The target is [ribosomal protein bS18]-alanine N-acetyltransferase from Enterococcus.

Target sequence: MNKLLNKEELPAKSEELLWQLAEASYQDGSPWTCEQFKQDLAAVDSHYLVLQPMEAFVSYRRVLDEAEIFNLAVLPEKKGQGLGKLLLQAVIQSCQSAGVERIFLEVRVRNFPAQALYLRMGFEIIGRRKNYYSHPQEDALIMEKKVRPASIK

Starting nanobody, numbered sequentially along the chain: EVQLLESGGGLVQPGGSLRLSCAASGFLFNWLLPSWVRQAPGKGPEWVSGIGYRSGKTYYADSVKGRFTISRDNSKNTLYLQMNSLRAEDTAVYYCARVIQYDGELYIDYRGQGTLVTVSS

Modelled complex:
């Protein structure tokens, strides 16, 4: 069974491996450069969950009762096996335990497989940003998941 | 390069009002919680107010609730703090800041050079 690592458990120079995984995973290549991954890994408030052996990862940040997912990537040959769902469930659980009430993300309007996954996980479309992505230029959908506390209303 | 530039400070009498502004430039990633922090003479920094970048939800320290209002104009990349019913204890240098949360605590990751607010008779 694959092991799920957090950021602090990653070996040195993991930014190159994460970038390569994102390059392979996204239809239009990684939304971040390798240098951006390096900078984000060095930030004290970034969170990563990585499925060994570097088959998938998710990156996110949270503050107070809000969080945002920045990357979710799965090796192409491993897609369709529930790895994206597994990572999202782990993020949602981590965010709920931390008192997060809302999780946000952005996704290309033509990335229908990712949108379908997010909808199944309880995210809803709340907006659209024109020409947010490049190469190719494309709108982003803004999606939100409300996370309820484990306790009664 | 990230730059935060505060303005709008000055001398005001108790009960008066001021509006602070913060011009932000160079942000490659969205601020999750754009914030105002302040530091009074001889004291440590105090978080005053924040606004959720995506949600627009406003958050306030108890010491300023009901008197201060945070707002943001995303089209101008500007953060504001409307300060009403000012008191002597509000005297401080006010900074706009990127505030992060780590291990349950809020930290100032990055701030501007600040604007001085003096509340005195």
């Amino acid at each position: 069974m694959n092991k799920l690592l957090n950021k602090e458990e990653l070996p040195a120079k993991s930014e190159e491996l994460l970038w390569q995984l994102a390059e392979a995973s996204y239809q239009d290549g990684s939304p971040w450069t390798c240098e951006q991954f390096k900078q984000d890994l060095a930030a004290v408030d970034s969170h990563y969950l990585v499925l060994q052996p570097m088959e998938a990862f998710v990156s996110y940040r949270r503050v107070l009762d809000e969080a945002e997912i920045f990357n979710l990537a799965v090796l192409p040959e491993k897609k369709g096996q529930g790895l994206g769902k597994l990572l999202l469930q782990a993020v949602i659980q981590s965010c709920q335990s931390a008192g997060v009430e809302r999780i946000f993300l952005e996704v290309r309007v033509r990335n229908f497989p990712a949108q379908a996954l997010y909808l199944r996980m309880g995210f809803e479309i709340i907006g659209r940003r024109k020409n947010y992505y490049s190469h190719p230029q494309e709108d982003a959908l803004i999606m939100e998941k409300k996370v309820r506390p484990a306790s009664i209303k | 390069e990230v730059q935060l530039l505060e303005s709008g400070g000055g001398l005001v009498q108790p009960g008066g009002s001021l509006r602070l502004s913060c011009a932000a430039s160079g942000f490659l990633f969205n601020w999750l919680l754009p914030s105002w922090v302040r530091q009074a003479p001889g004291k440590g920094p105090e978080w005053v107010s924040g606004i959720g970048y995506r949600s627009g939800k406003t958050y306030y320290a108890d010491s300023v609730k009901g008197r201060f209002t945070i707002s943001r104009d995303n089209s101008k990349n500007t953060l504001y703090l409307q300060m009403n019913s000012l008191r002597a204890e509000d005297t401080a240098v006010y900074y706009c800041a990127r505030v992060i949360q780590y291990d349950g605590e809020l930290y100032i990751d990055y701030r501007g050079q600040g604007t001085l607010v003096t509340v005195s008779s």

All structures and binding effects described here are computed predictions, not experimental measurements.

## Candidate 1: position 32

L32→Y in the nanobody's CDR1 is predicted to make binding weaker. Leucine rests against target R61, R62 and V63, whereas tyrosine finds no stable contact, and the salt bridge from binder R98 to target D45 disappears. The ring probably fits poorly here. The starting design remains the template, the best design so far and the one that receives the next mutation.

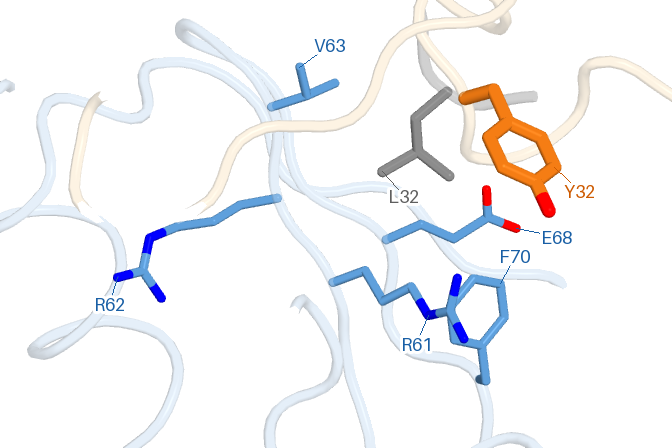
L32→Y near target R61, R62 and V63, with the old side chain gray, the new one orange and target residues blue. Here and below, any dashes link polar atoms that lie close in one sampled model; the text goes by what most predictions agree on, which may be fewer bonds.

## Candidate 2: position 32

The L32→W variant's predicted affinity for the target decreases. Of leucine's partners, tryptophan keeps only target R61, and binder R98 again loses its salt bridge. Extra hydrophobic bulk appears to be no substitute for leucine's shape, so the template keeps L32.

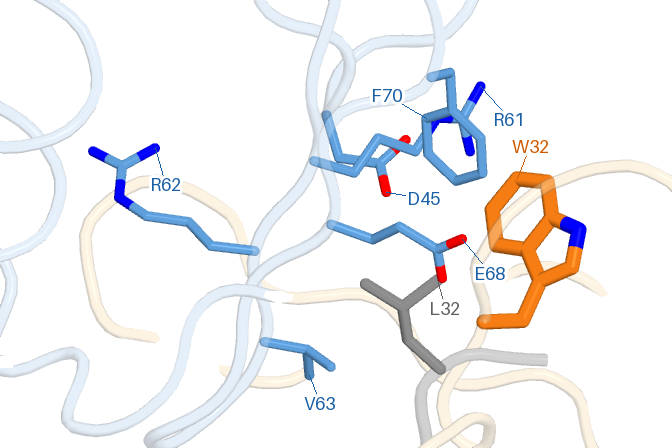
L32→W beside target D45, R61, R62 and V63.

## Candidate 3: positions 29, 53 and 57

Summary for F29→R, Y53→N and K57→N: a neutral change in predicted binding. In CDR1, R29 trades phenylalanine's packing against target W32 for a salt bridge to E106 and a hydrogen bond to Y132. In CDR2, N53 loses a marginal contact, while N57 replaces a salt bridge to target D65 with a hydrogen bond to R102. Gains and losses may cancel, and none of these mutations is kept.

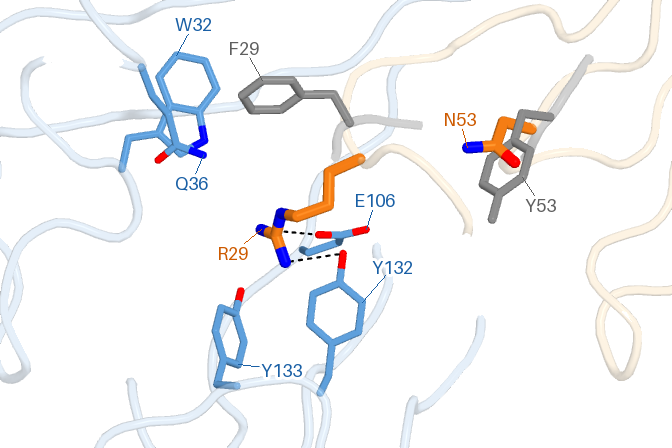
F29→R and Y53→N with target W32, E106 and Y132.

## Candidate 4: positions 28, 30 and 54

Together, L28→F, N30→H and R54→Y make predicted binding stronger. Previously idle CDR1 positions join the interface: F28 meets target Q36, and H30 hydrogen-bonds to target E68, E106 and Y132. In CDR2, Y54 replaces arginine's salt bridges to target E68 and E106 with hydrogen bonds, reaches I142, and removes a positive charge near target R129. This candidate alone cannot apportion the credit. All three mutations enter the template.

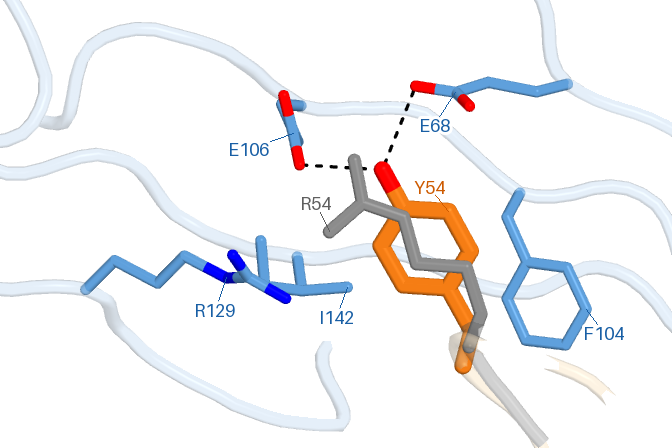
R54→Y among target E68, F104, E106, R129 and I142.

## Candidate 5: positions 28, 33 and 53

With F28→D, L33→Y and Y53→A, computed affinity decreases. D28 gives up the packing against target Q36, and A53 is too short to hydrogen-bond to target R129. Y33 keeps leucine's contacts with target V63 and L64 and adds a hydrogen bond to D65. Losing the rings at 28 and 53 may outweigh that addition, but the effects cannot be separated. The template stands.

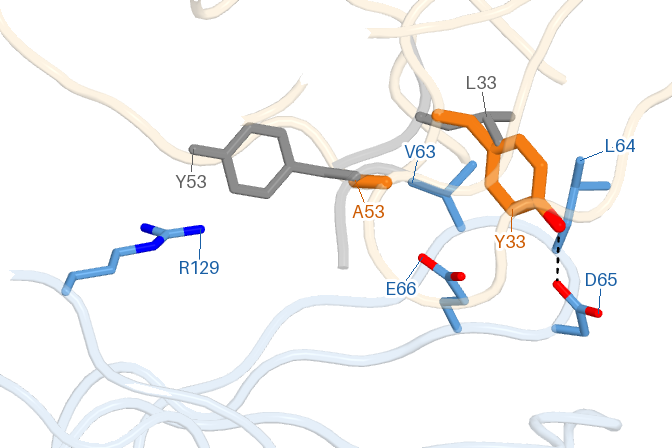
L33→Y and Y53→A with target V63, L64, D65, E66 and R129.

## Candidate 6: position 55

Summary for S55→W: a neutral change, as modelled. This CDR2 serine already hydrogen-bonds to target E66 and touches R102 and F104. Tryptophan bonds to E66 through its backbone and spreads onto target D65 and E101. Covering charged residues with a hydrophobic ring may bring little benefit, and S55 stays.

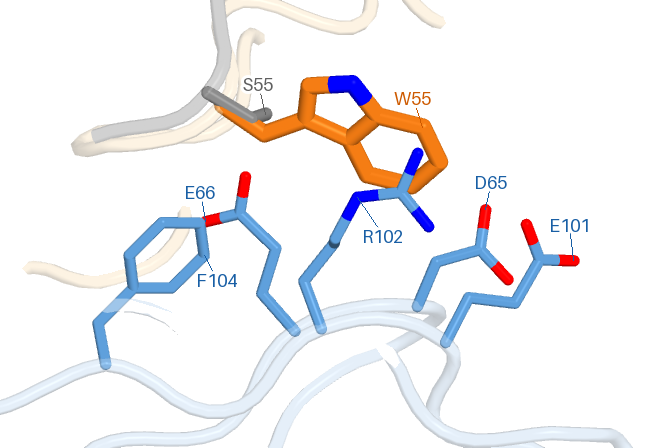
S55→W against target D65, E66, E101, R102 and F104.

## Candidate 7: position 106

L106→I in CDR3 makes no real difference to predicted binding. Both isomers lean on target L64, suggesting that this hydrophobic contact tolerates a shift in branching. The template retains leucine.

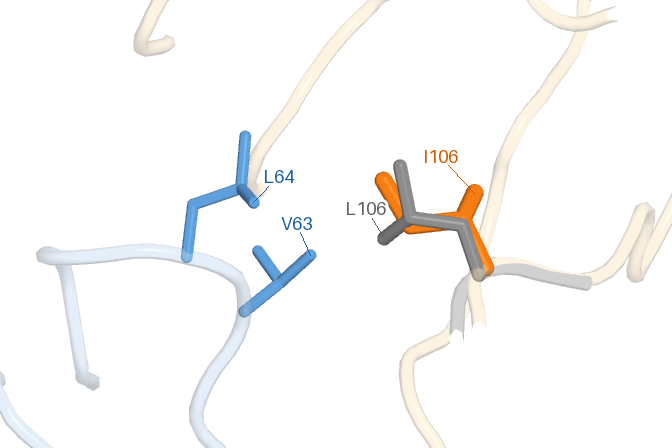
L106→I next to target V63 and L64.

## Candidate 8: position 52

The G52→L variant's modelled affinity increases. Glycine at this CDR2 position only grazes target E66, while leucine supplies a side chain to lie against it. Binder H30 and L32 also gain packing with target E68, and binder Y53 gains a backbone hydrogen bond to E66, although binder F29 and Y59 lose contacts. Leucine plausibly fills a gap, and it joins the template.

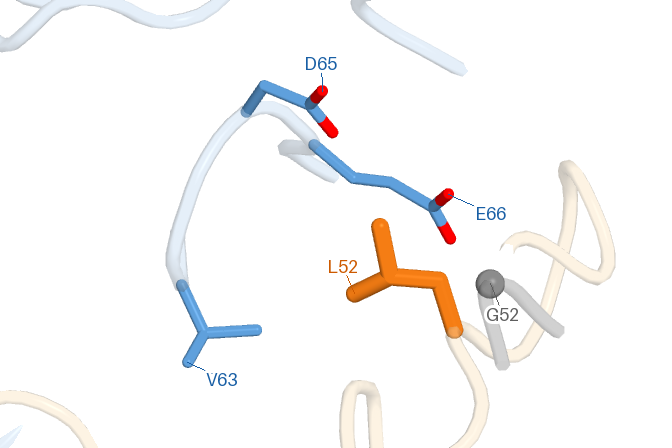
G52→L beside target V63, D65 and E66.

## Candidate 9: position 32

Summary for L32→D: a large predicted setback. In this template, leucine contacts target R61, R62, V63, A67 and E68. Aspartate loses all of that packing and places a negative charge near target D45, probably adding repulsion. The mutation is dropped.

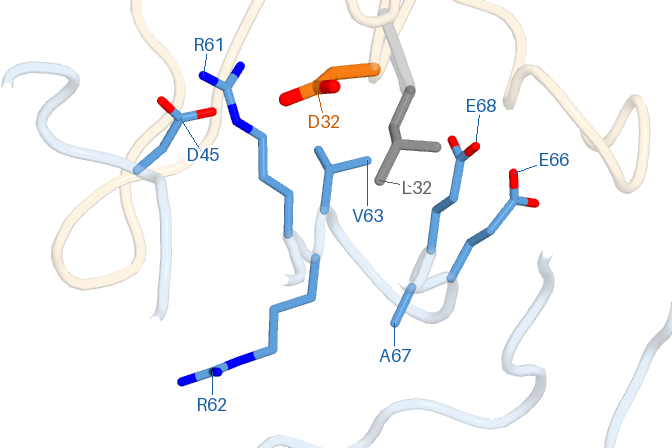
L32→D with target D45, R61, R62, V63, A67 and E68.

## Candidate 10: positions 28, 30 and 53

F28→L, H30→N and Y53→R are together expected to make binding weaker. L28 loses phenylalanine's contacts with target W32, Q36 and Q39, and N30 loses histidine's hydrogen bonds to target E68 and Y132. R53 forms salt bridges with target E68 and E106 but sits near the positive R129. Any of these changes could contribute, and the template is unchanged.

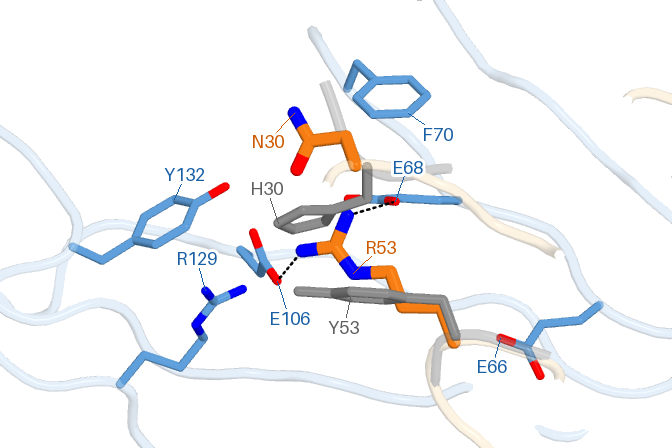
Y53→R and H30→N near target E68, E106, R129 and Y132.

## Candidate 11: position 54

The Y54→I variant's predicted affinity falls sharply. Isoleucine still touches target E68 and F104, but loses tyrosine's hydrogen bonds and its packing against E66, E106 and I142. Hydrophobicity alone seems insufficient where a long ring with a polar tip can reach the glutamates. Y54 stays.

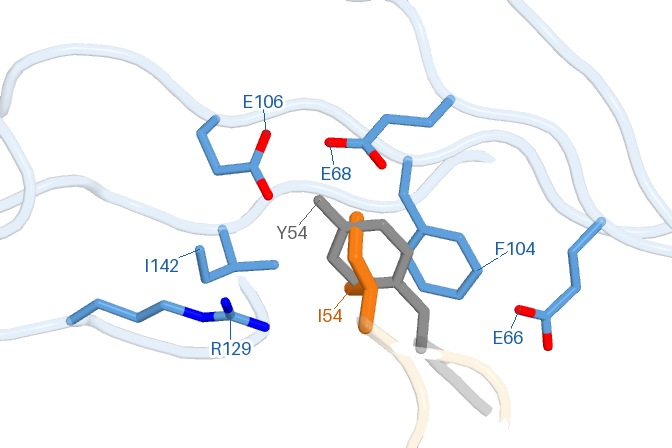
Y54→I among target E66, E68, F104, E106 and I142.

## Candidate 12: position 32

Summary for L32→F: a major setback in computed binding. Leucine's broad packing shrinks to a glancing contact with target V63, and binder R98 loses its salt bridge to target D45. As with tyrosine and tryptophan, the likely problem is a rigid ring that cannot settle into leucine's space. The template keeps L32.

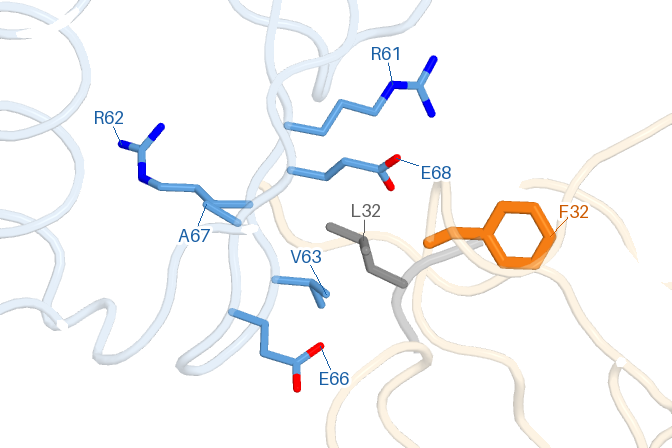
L32→F near target R61, R62, V63, A67 and E68.

## Candidate 13: position 52

L52→R makes predicted binding much weaker. Arginine retains contact with target E66 and adds a salt bridge to D65 and a hydrogen bond to the V63 backbone. However, binder H30 and L32 lose packing against target E68, as does binder L33 against target L64. The long, charged side chain may unsettle its neighbours, though the contacts do not fully explain so large a drop. L52 is retained.

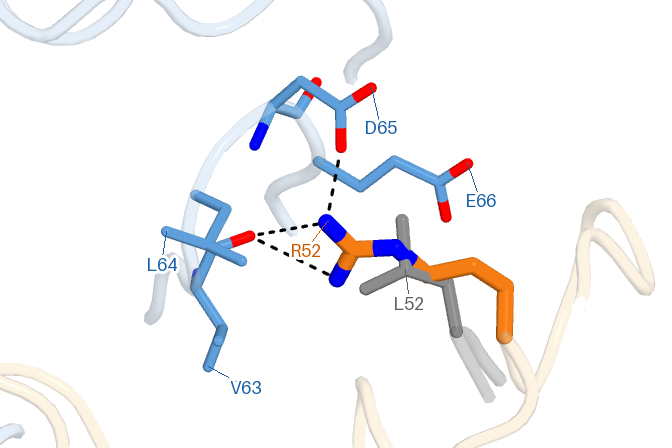
L52→R beside target V63, L64, D65 and E66.

## Candidate 14: position 54

The Y54→R variant's computed affinity decreases. Arginine regains its salt bridges to target E68 and E106, but again approaches target R129, and binder H30 loses its hydrogen bonds. This single reversion supports a contribution from tyrosine in candidate 4, perhaps because it engages the glutamates without repelling R129. The template keeps Y54.

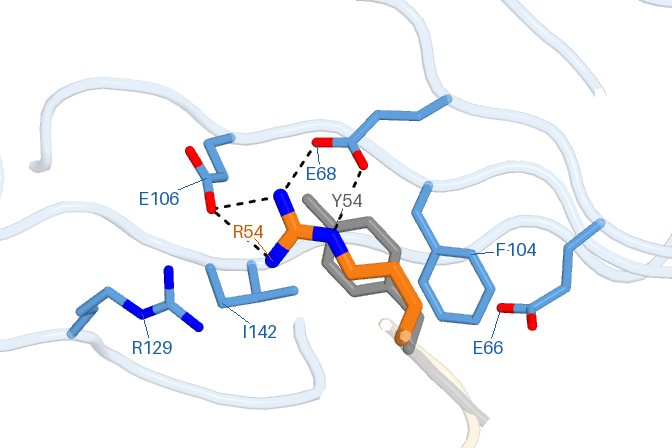
Y54→R among target E68, F104, E106 and R129.

## Candidate 15: position 34

Summary for P34→M: a predicted improvement. Neither residue at this CDR1 position makes lasting contact with the target, and the only gain is binder L32 meeting target E66. The contacts offer little explanation, though replacing a rigid proline might let the loop settle differently. M34 enters the template.

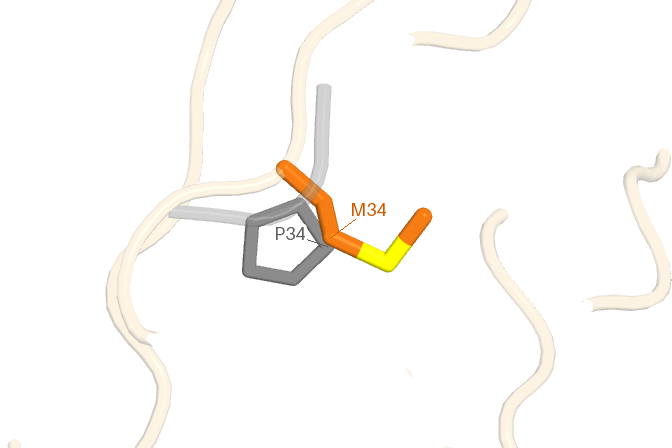
P34→M, with no target residue close enough to be drawn.

## Candidate 16: position 54

Y54→M is predicted to make binding weaker. Methionine preserves the backbone hydrogen bond to target E66 and the packing against E66 and F104, but no longer engages E68, E106 or I142. The missing ring and hydroxyl probably account for the loss, and tyrosine stays.

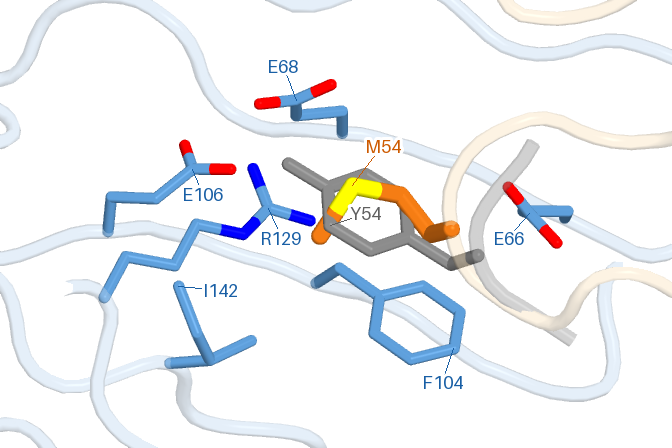
Y54→M with target E66, E68, F104, E106 and I142.

## Candidate 17: positions 32, 54 and 55

With L32→D, Y54→W and S55→K, modelled affinity decreases greatly. D32 again loses leucine's packing and lies near target D45. W54 packs broadly but lacks tyrosine's hydrogen bonds to target E68 and E106. K55 forms a salt bridge with target E144 while approaching the like-charged R102. Given candidate 9, aspartate could explain much of the drop, but the other mutations are not tested alone. None is kept.

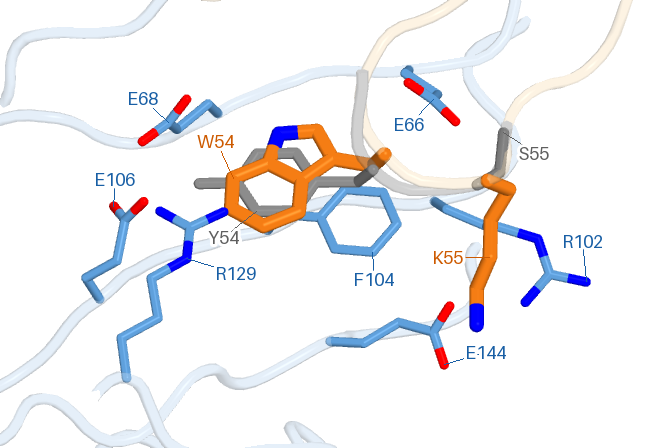
Y54→W and S55→K near target E68, R102, E106 and E144.

## The resulting design

The best design carries L28→F, N30→H, P34→M, G52→L and R54→Y. Its interface is modelled with confidence, and it is predicted to bind far better than the starting nanobody.

Final sequence: EVQLLESGGGLVQPGGSLRLSCAASGFFFHWLLMSWVRQAPGKGPEWVSGILYYSGKTYYADSVKGRFTISRDNSKNTLYLQMNSLRAEDTAVYYCARVIQYDGELYIDYRGQGTLVTVSS

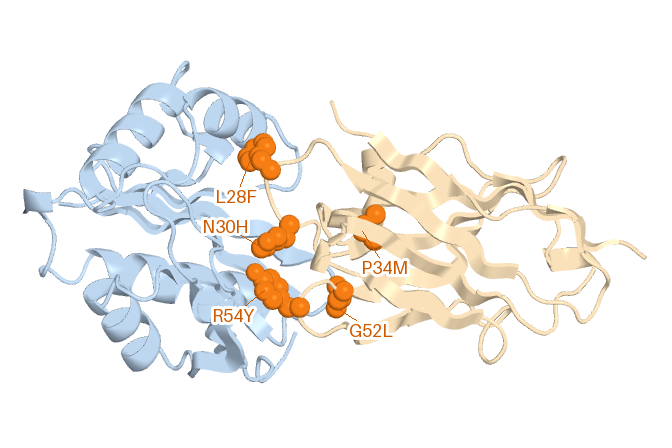
The final complex, with the target pale blue, the binder pale orange and the side chains that differ from the start as orange spheres.

## What this target wants from a binder

The predictions favor close packing along target residues R61 to E68. Binder position 32 prefers leucine to every aromatic tried and to aspartate, while position 52 prefers leucine to glycine or arginine. At binder position 54 they favor tyrosine, whose ring lies against target F104 and I142 while its hydroxyl can bond to E68 and E106. Isoleucine, methionine and arginine all fare worse there.

Binder F28, against target W32, Q36 and Q39, and binder H30, bonded to target E68 and Y132, look worth keeping, although they are only tested in combinations. Methionine at binder position 34 appears to help indirectly. Around this core, binder L33, Y59 and L106 gather on target L64, while binder K57 and R98 form salt bridges with target D65 and D45, respectively. Binder positions 55 and 106 accept tryptophan and isoleucine, respectively, without a predicted gain.

The predictions argue against rings or negative charge at binder position 32, and against arginine at 52 or 54, where new salt bridges come at the expense of neighbouring contacts.